Designing a minibinder against a DUF5659 domain protein

The starting design is a helical minibinder of 72 residues that lays its first two helices against the target, a DUF5659 domain-containing protein from Candidatus Uhrbacteria.

Target sequence: MSMTNRLDPDSFWRTSDLSLSALVLLYRPLEAIEKQPDQRKADFLYAHDAELDDLVERFWRGEVRVDPRQYFTALREIKARLYEN

Starting design: MSEAARIWKNVLRIIYQSPDLELILEMLEFLREEIRKAIEEAEDEDEREELSELYNEVDGAIKEYRRLIAAQ

Predicted structure:
């Protein structure tokens, strides 16, 4: 039986790190970029759920296996999106 | 270890999974520039020192991969 994952629009996970954002982009779409009023860094926002929590935990444990070429493409895309704003 | 340094070390782990030396080198050069920017923006001296050490590690790896590619 397939379960529909329903994302809470008010429950976003965010990071200001391009490298972590590029990893997450491989698994789900970037929802928004927000610039902080008092900082030059931007936050990258993604839908937050248990699957994202598992991904981030696996990343910290060094257990994530992704195609390095796809990852590099994601890194370049995140950087390009940052400079559009 | 700071959060930023830990993230970058995990990115390095992903980069090194590639069998493509040219791609590895290109990714390392991109990462070195991002670390340099992070150093400039660091507000904490301990964080800046950790990132500087990582910058030097990546810079050394770039030199080694350039040698490997040239030896082909």
């Amino acid at each position: 039986m397939s379960m529909t994952n329903r994302l809470d629009p008010d429950s976003f996970w965010r990071t200001s790190d391009l490298s972590l954002s590029a990893l997450v982009l491989l698994y789900r779409p970037l929802e928004a970029i927000e610039k902080q009023p008092d900082q030059r860094k931007a936050d990258f926002l993604y839908a937050h759920d248990a699957e994202l929590d598992d991904l981030v935990e696996r990343f910290w444990r060094g257990e994530v296996r992704v195609d390095p070429r796809q990852y590099f493409t994601a890194l370049r895309e995140i950087k390009a999106r940052l400079y559009e704003n | 270890m700071s959060e930023a340094a830990r993230i970058w070390k995990n990115v390095l782990r992903i980069i090194y999974q590639s069998p493509d030396l040219e791609l590895i080198l290109e990714m390392l050069e991109f990462l070195r520039e991002e670390i340099r920017k992070a150093i400039e923006e660091a507000e904490d001296e301990d964080e800046r020192e950790e990132l500087s050490e990582l910058y030097n590690e990546v810079d050394g790896a770039i030199k080694e991969y350039r040698r490997l590619i040239a030896a082909q």

The binder's first helix sets I7, N10, V11 and I14 along a patch that includes the target's F59, W60, V66 and Y71. Its second helix covers the target's F72 and L75, while binder D20, E26 and E34 form salt bridges with target R69, R76 and K79.

Nothing here is measured in a lab: all structures are computed, and each effect is judged from a prediction of the interface. Every change is in the binder, and each variant is compared with its parent, the best design so far.

1. Binder I7 packs against the target's D17, L20, F59 and W60, and L23 against its R69. Do I7L and L23A damage the interface? Yes, predicted binding suffers, and the variant has no reliable pose. Leucine may fit the hydrophobic patch differently and alanine covers less surface, but the effects cannot be separated.

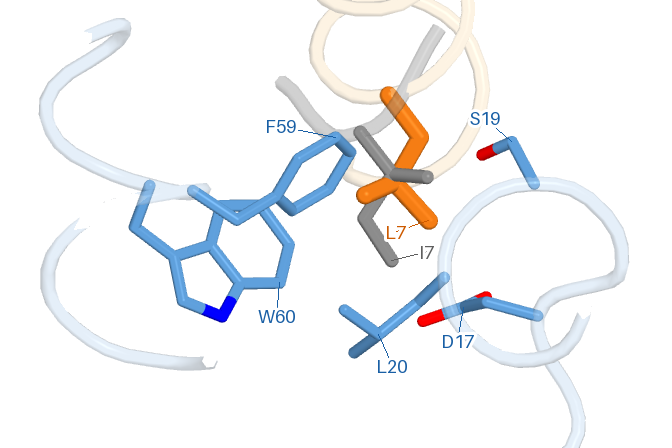
I7L beside target D17, L20, F59 and W60, with the old side chain gray, the new one orange and target residues blue. The close-ups each come from a single predicted structure, whose polar contacts are dashed; the discussion ignores those that don't recur across predictions.

2. Binder N10 rests on target F59 and hydrogen bonds to its backbone, while E34 pairs with target K79. Do N10R and E34Q improve, impair or maintain binding? They likely impair it greatly. With no dependable pose, the loss of either polar link remains a possible cause.

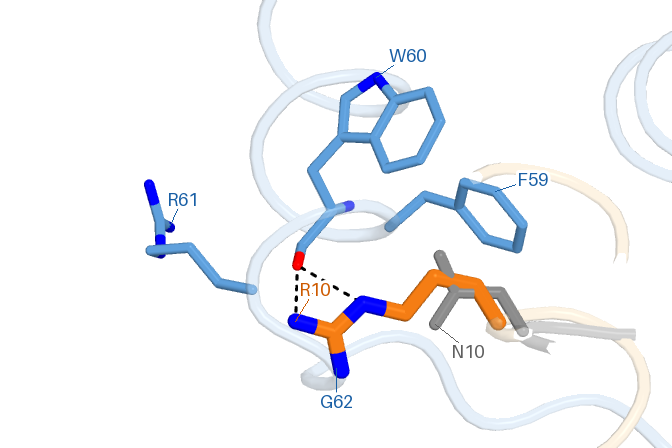
N10R beside target F59, W60, R61 and G62.

3. Binder R6 lies on target W60, and Q17 grazes the target's stretch from V64 to P68. With R6N and Q17Y, does the variant hold on as well as before? No, it is predicted to hold less well, and its placement is uncertain. Asparagine may cover too little of the tryptophan, or tyrosine may crowd the loop.

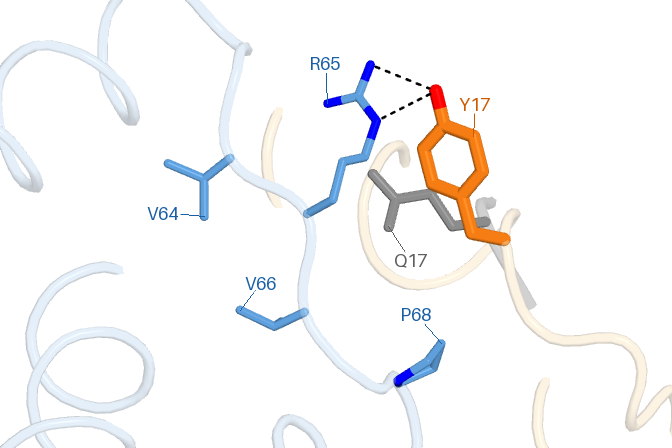
Q17Y beside target V64, R65, V66 and P68.

4. Are I7V, at the target's F59 and W60 patch, and E34A, at the salt bridge to target K79, harmful or helpful? Very harmful, by prediction. No trustworthy pose emerges. Trimming a hydrophobic side chain and removing a charge pair could each contribute.

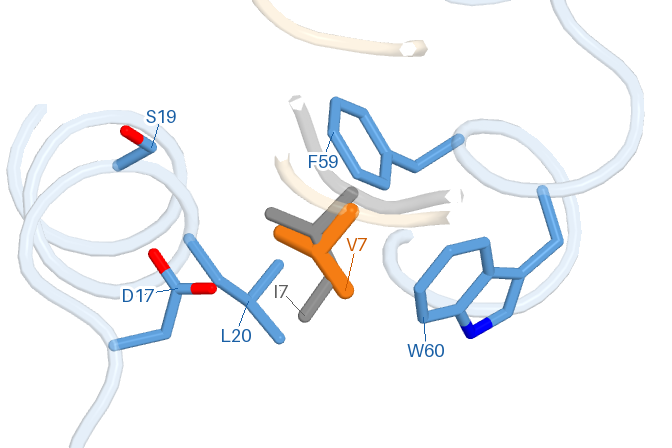
I7V, laid onto the earlier design's pose, beside target D17, L20, F59 and W60.

5. Binder A4 has no steady contact with the target. How does A4K rate as a change to binding? Highly beneficial, most likely, and this variant becomes the parent. K4 makes no steady contact either. Elsewhere, binder L23 gains target P68, while W8 and E34 lose their packing on target S19 and K79. A positive charge near the target's D17 may help, but the contacts do not explain the gain.

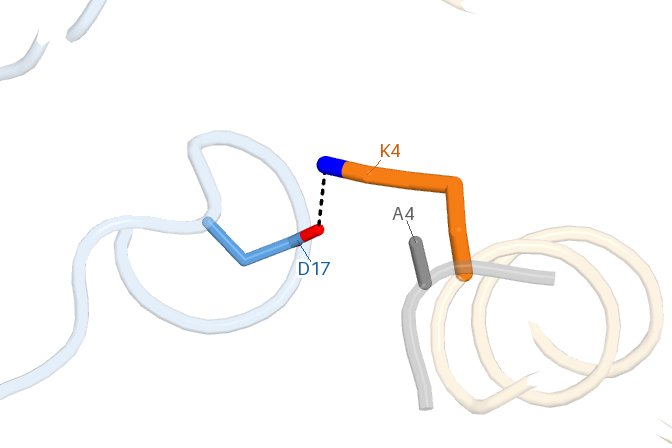
A4K and target D17.

6. Binder I14 packs against target V66 and Y71. Does I14V hurt binding? Yes, it is predicted to hurt badly, leaving no reliable pose. Valine is just one methyl group smaller, which suggests that this hydrophobic spot needs isoleucine's full reach.

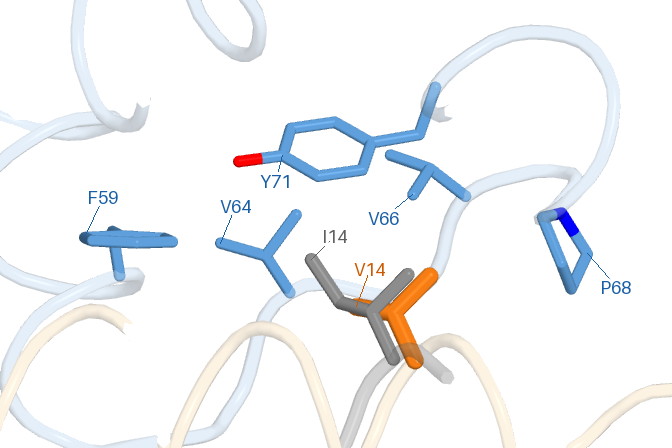
I14V beside target F59, V66, P68 and Y71.

7. Do R6T and S18D, which replace binder residues lying on target W60 and P68 respectively, damage the interface? Yes, binding likely suffers heavily. The pose is unsettled. Threonine may be too short for the tryptophan, or a charged aspartate may sit poorly against the nonpolar proline.

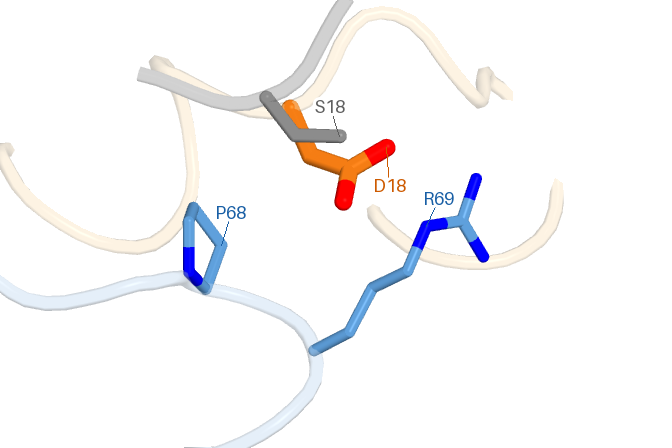
S18D beside target P68 and R69.

8. What do R6Q, over target W60, and I14L, against target V66 and Y71, do to binding? They likely impair it greatly. Q6 still touches W60. L14 keeps V66 but loses Y71, which binder M27 now contacts. Leucine matches isoleucine in size, so the position of its branch may matter, though R6Q could share the blame.

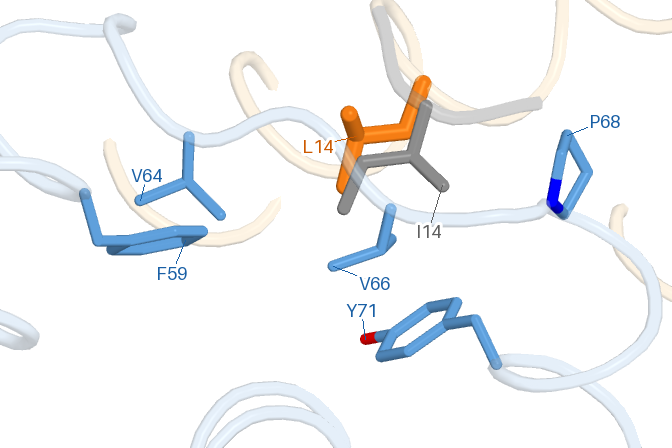
I14L beside target F59, V66, P68 and Y71.

9. With N10S at the hydrogen bond to target F59, and I14L at target V66 and Y71, does the variant hold on as well? No, its predicted hold is far weaker, with no clear pose. Serine may fall short of the backbone, adding to any misfit of leucine.

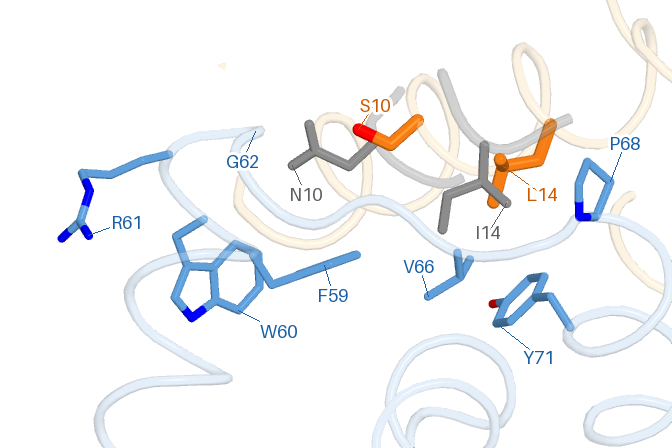
I14L and N10S beside target F59, W60, V66 and Y71.

10. Binder K4 has no steady partner, whereas N10 bonds to the backbone of target F59. Are K4V and N10E harmful or helpful? The prediction is very harmful. E10 still packs on F59 but loses the bond, as expected of a carboxylate, which cannot donate one. Binder R6 gains a bond to target W60's backbone, and L23 leaves target P68. Losing the lysine may also count.

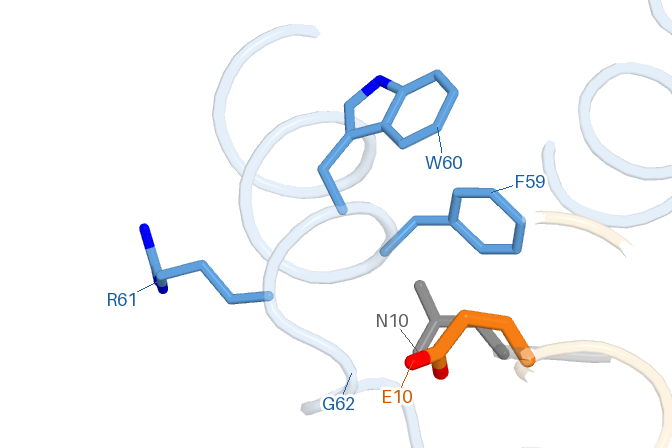
N10E beside target F59, W60, R61 and G62.

11. How do K4M and Q17K rate, given that K4 lacks a steady contact and Q17 only brushes the target around V64 and R65? Very harmful, most likely. Without a credible pose the cause is open: one positive charge is removed, and another arrives near the target's R65.

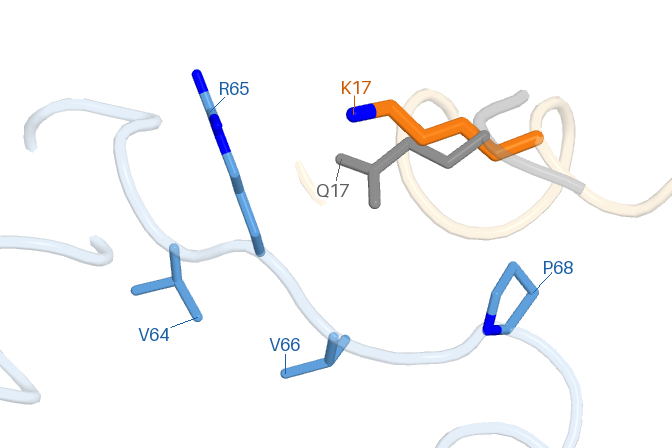
Q17K beside target V64, R65, V66 and P68.

12. Do R6M, over target W60, and N10K, at the bond to target F59, hurt binding? Yes, the predicted loss is large. M6 stays on W60. K10 packs on F59 and W60 but bonds to the backbone of W60 instead, and binder L23 leaves target P68. A different hydrogen bond may be no substitute, although R6M is not tested alone.

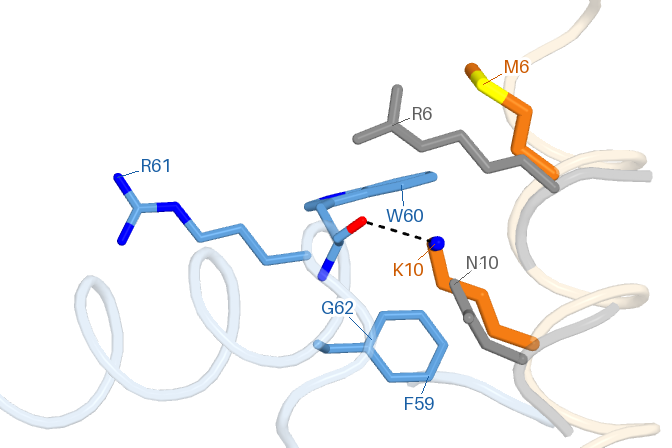
N10K and R6M beside target F59, W60, R61 and G62.

13. In the parent, binder E3 has no steady contact, while E26 packs on target F72 and pairs with target R76. Do E3R and E26A damage the interface? No, they likely benefit binding greatly, and this variant becomes the parent, keeping K4. R3 forms a salt bridge with target D17 and lies on W60. A26 keeps F72 but gives up R76. Binder V11, L23 and F30 gain target F59, F72 and L18 respectively. Arginine suits an acid beside an aromatic ring, and alanine may allow closer packing, but neither change is isolated.

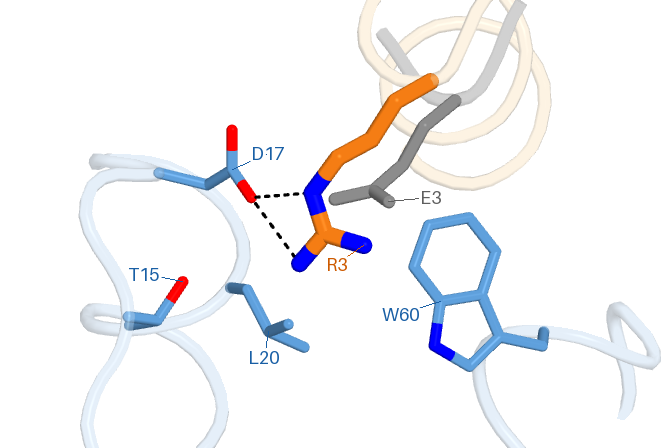
E3R beside target T15, D17, L20 and W60.

14. Binder N10 now bonds to the backbones of target F59 and G62. Does N10T improve, impair or maintain binding? It likely impairs it greatly. T10 still touches F59 but makes neither bond, and binder V11 loses F59. New contacts from binder K4 to target D17 and from W8 to target S19 do not compensate. Asparagine's amide seems especially suited to this stretch of backbone.

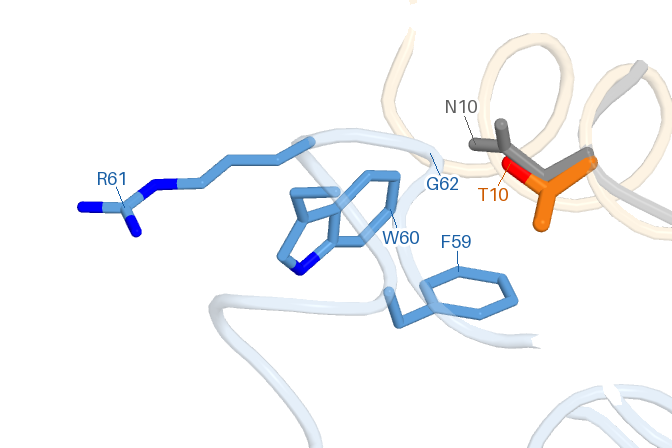
N10T beside target F59, W60, R61 and G62.

15. When N10T, at those same two bonds, is joined by E53D in the third helix, which has no steady target contact, does the variant hold on as well as the parent? No, its modelled hold is far weaker. D53 finds no partner. This time T10 keeps the bond to target F59, but the G62 bond and V11's packing on F59 are again missing, suggesting that one bond is not enough.

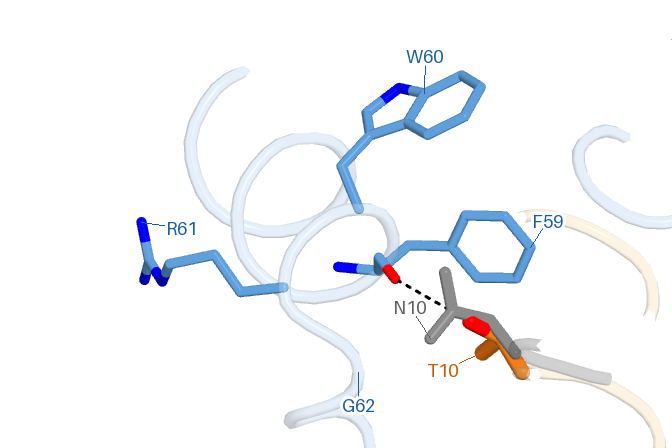
N10T beside target F59, W60, R61 and G62.

16. Binder R6 rests on target W60, and E41 has no steady contact. Are R6W and E41Q harmful or helpful? Very harmful, as computed. W6 packs on W60 and bonds to its backbone, Q41 grazes target R40, and binder K4 pairs with target D17, but V11 loses target F59. The bulky ring may shift the helix, though the contacts do not settle the cause.

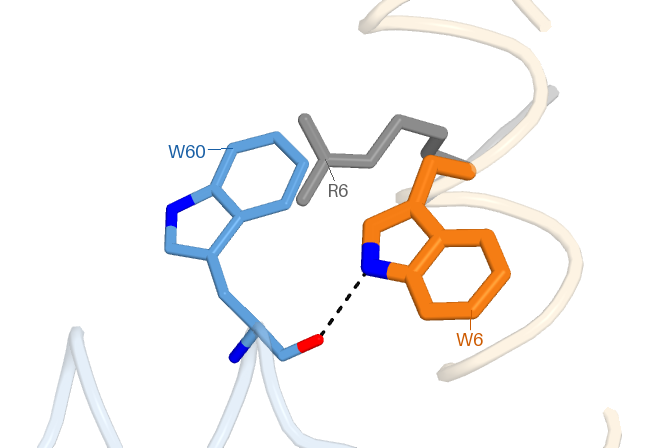
R6W beside target W60.

17. Binder K37 sits close to the like charge of target K79. How does K37D rate? Neutral, most likely, so the parent stays. D37 makes no steady contact. The lysines probably repel little at this edge of the interface, and reversing the charge creates no salt bridge.

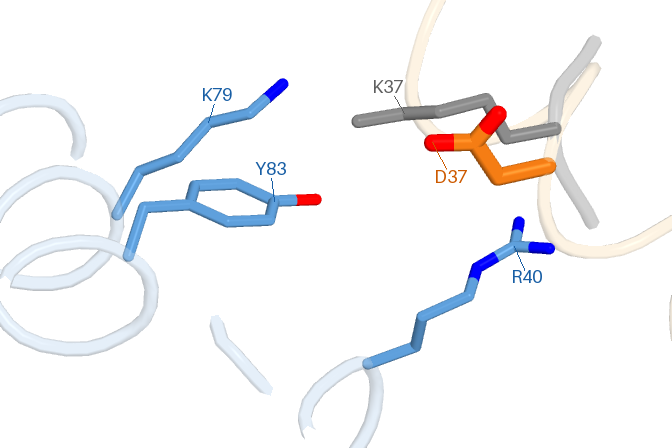
K37D with target R40, K79 and Y83.

The best design is variant 13, carrying E3R, A4K and E26A. Its interface is confidently modelled, and its predicted binding is far better than that of the starting design.

Final design: MSRKARIWKNVLRIIYQSPDLELILAMLEFLREEIRKAIEEAEDEDEREELSELYNEVDGAIKEYRRLIAAQ

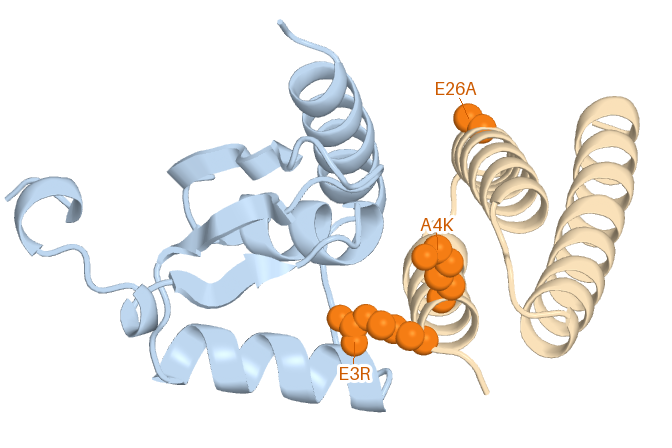
The final complex, with the target pale blue, the binder pale orange and the side chains that differ from the start as orange spheres.

What does this target want from a binder? The predictions favor a closely fitted first helix, with asparagine at binder position 10 to bond to the backbone of target F59 and G62, and isoleucine at 14 against target V66 and Y71. They favor lysine over alanine at 4, and arginine at 3, facing target D17 and W60, together with alanine at 26. Binder I7 and R6, both against target W60, also look worth keeping, though they are only changed alongside other residues.

In the final model, binder L23, A26, M27 and F30 form a hydrophobic surface over target F72, flanked by salt bridges from binder D20 and E34 to target R69 and K79. The bridge to target R76 appears dispensable, and position 37 tolerates either charge. The predictions argue against replacing N10, shrinking or reshaping I14, and assuming that an extra contact makes up for a disturbed fit around target F59.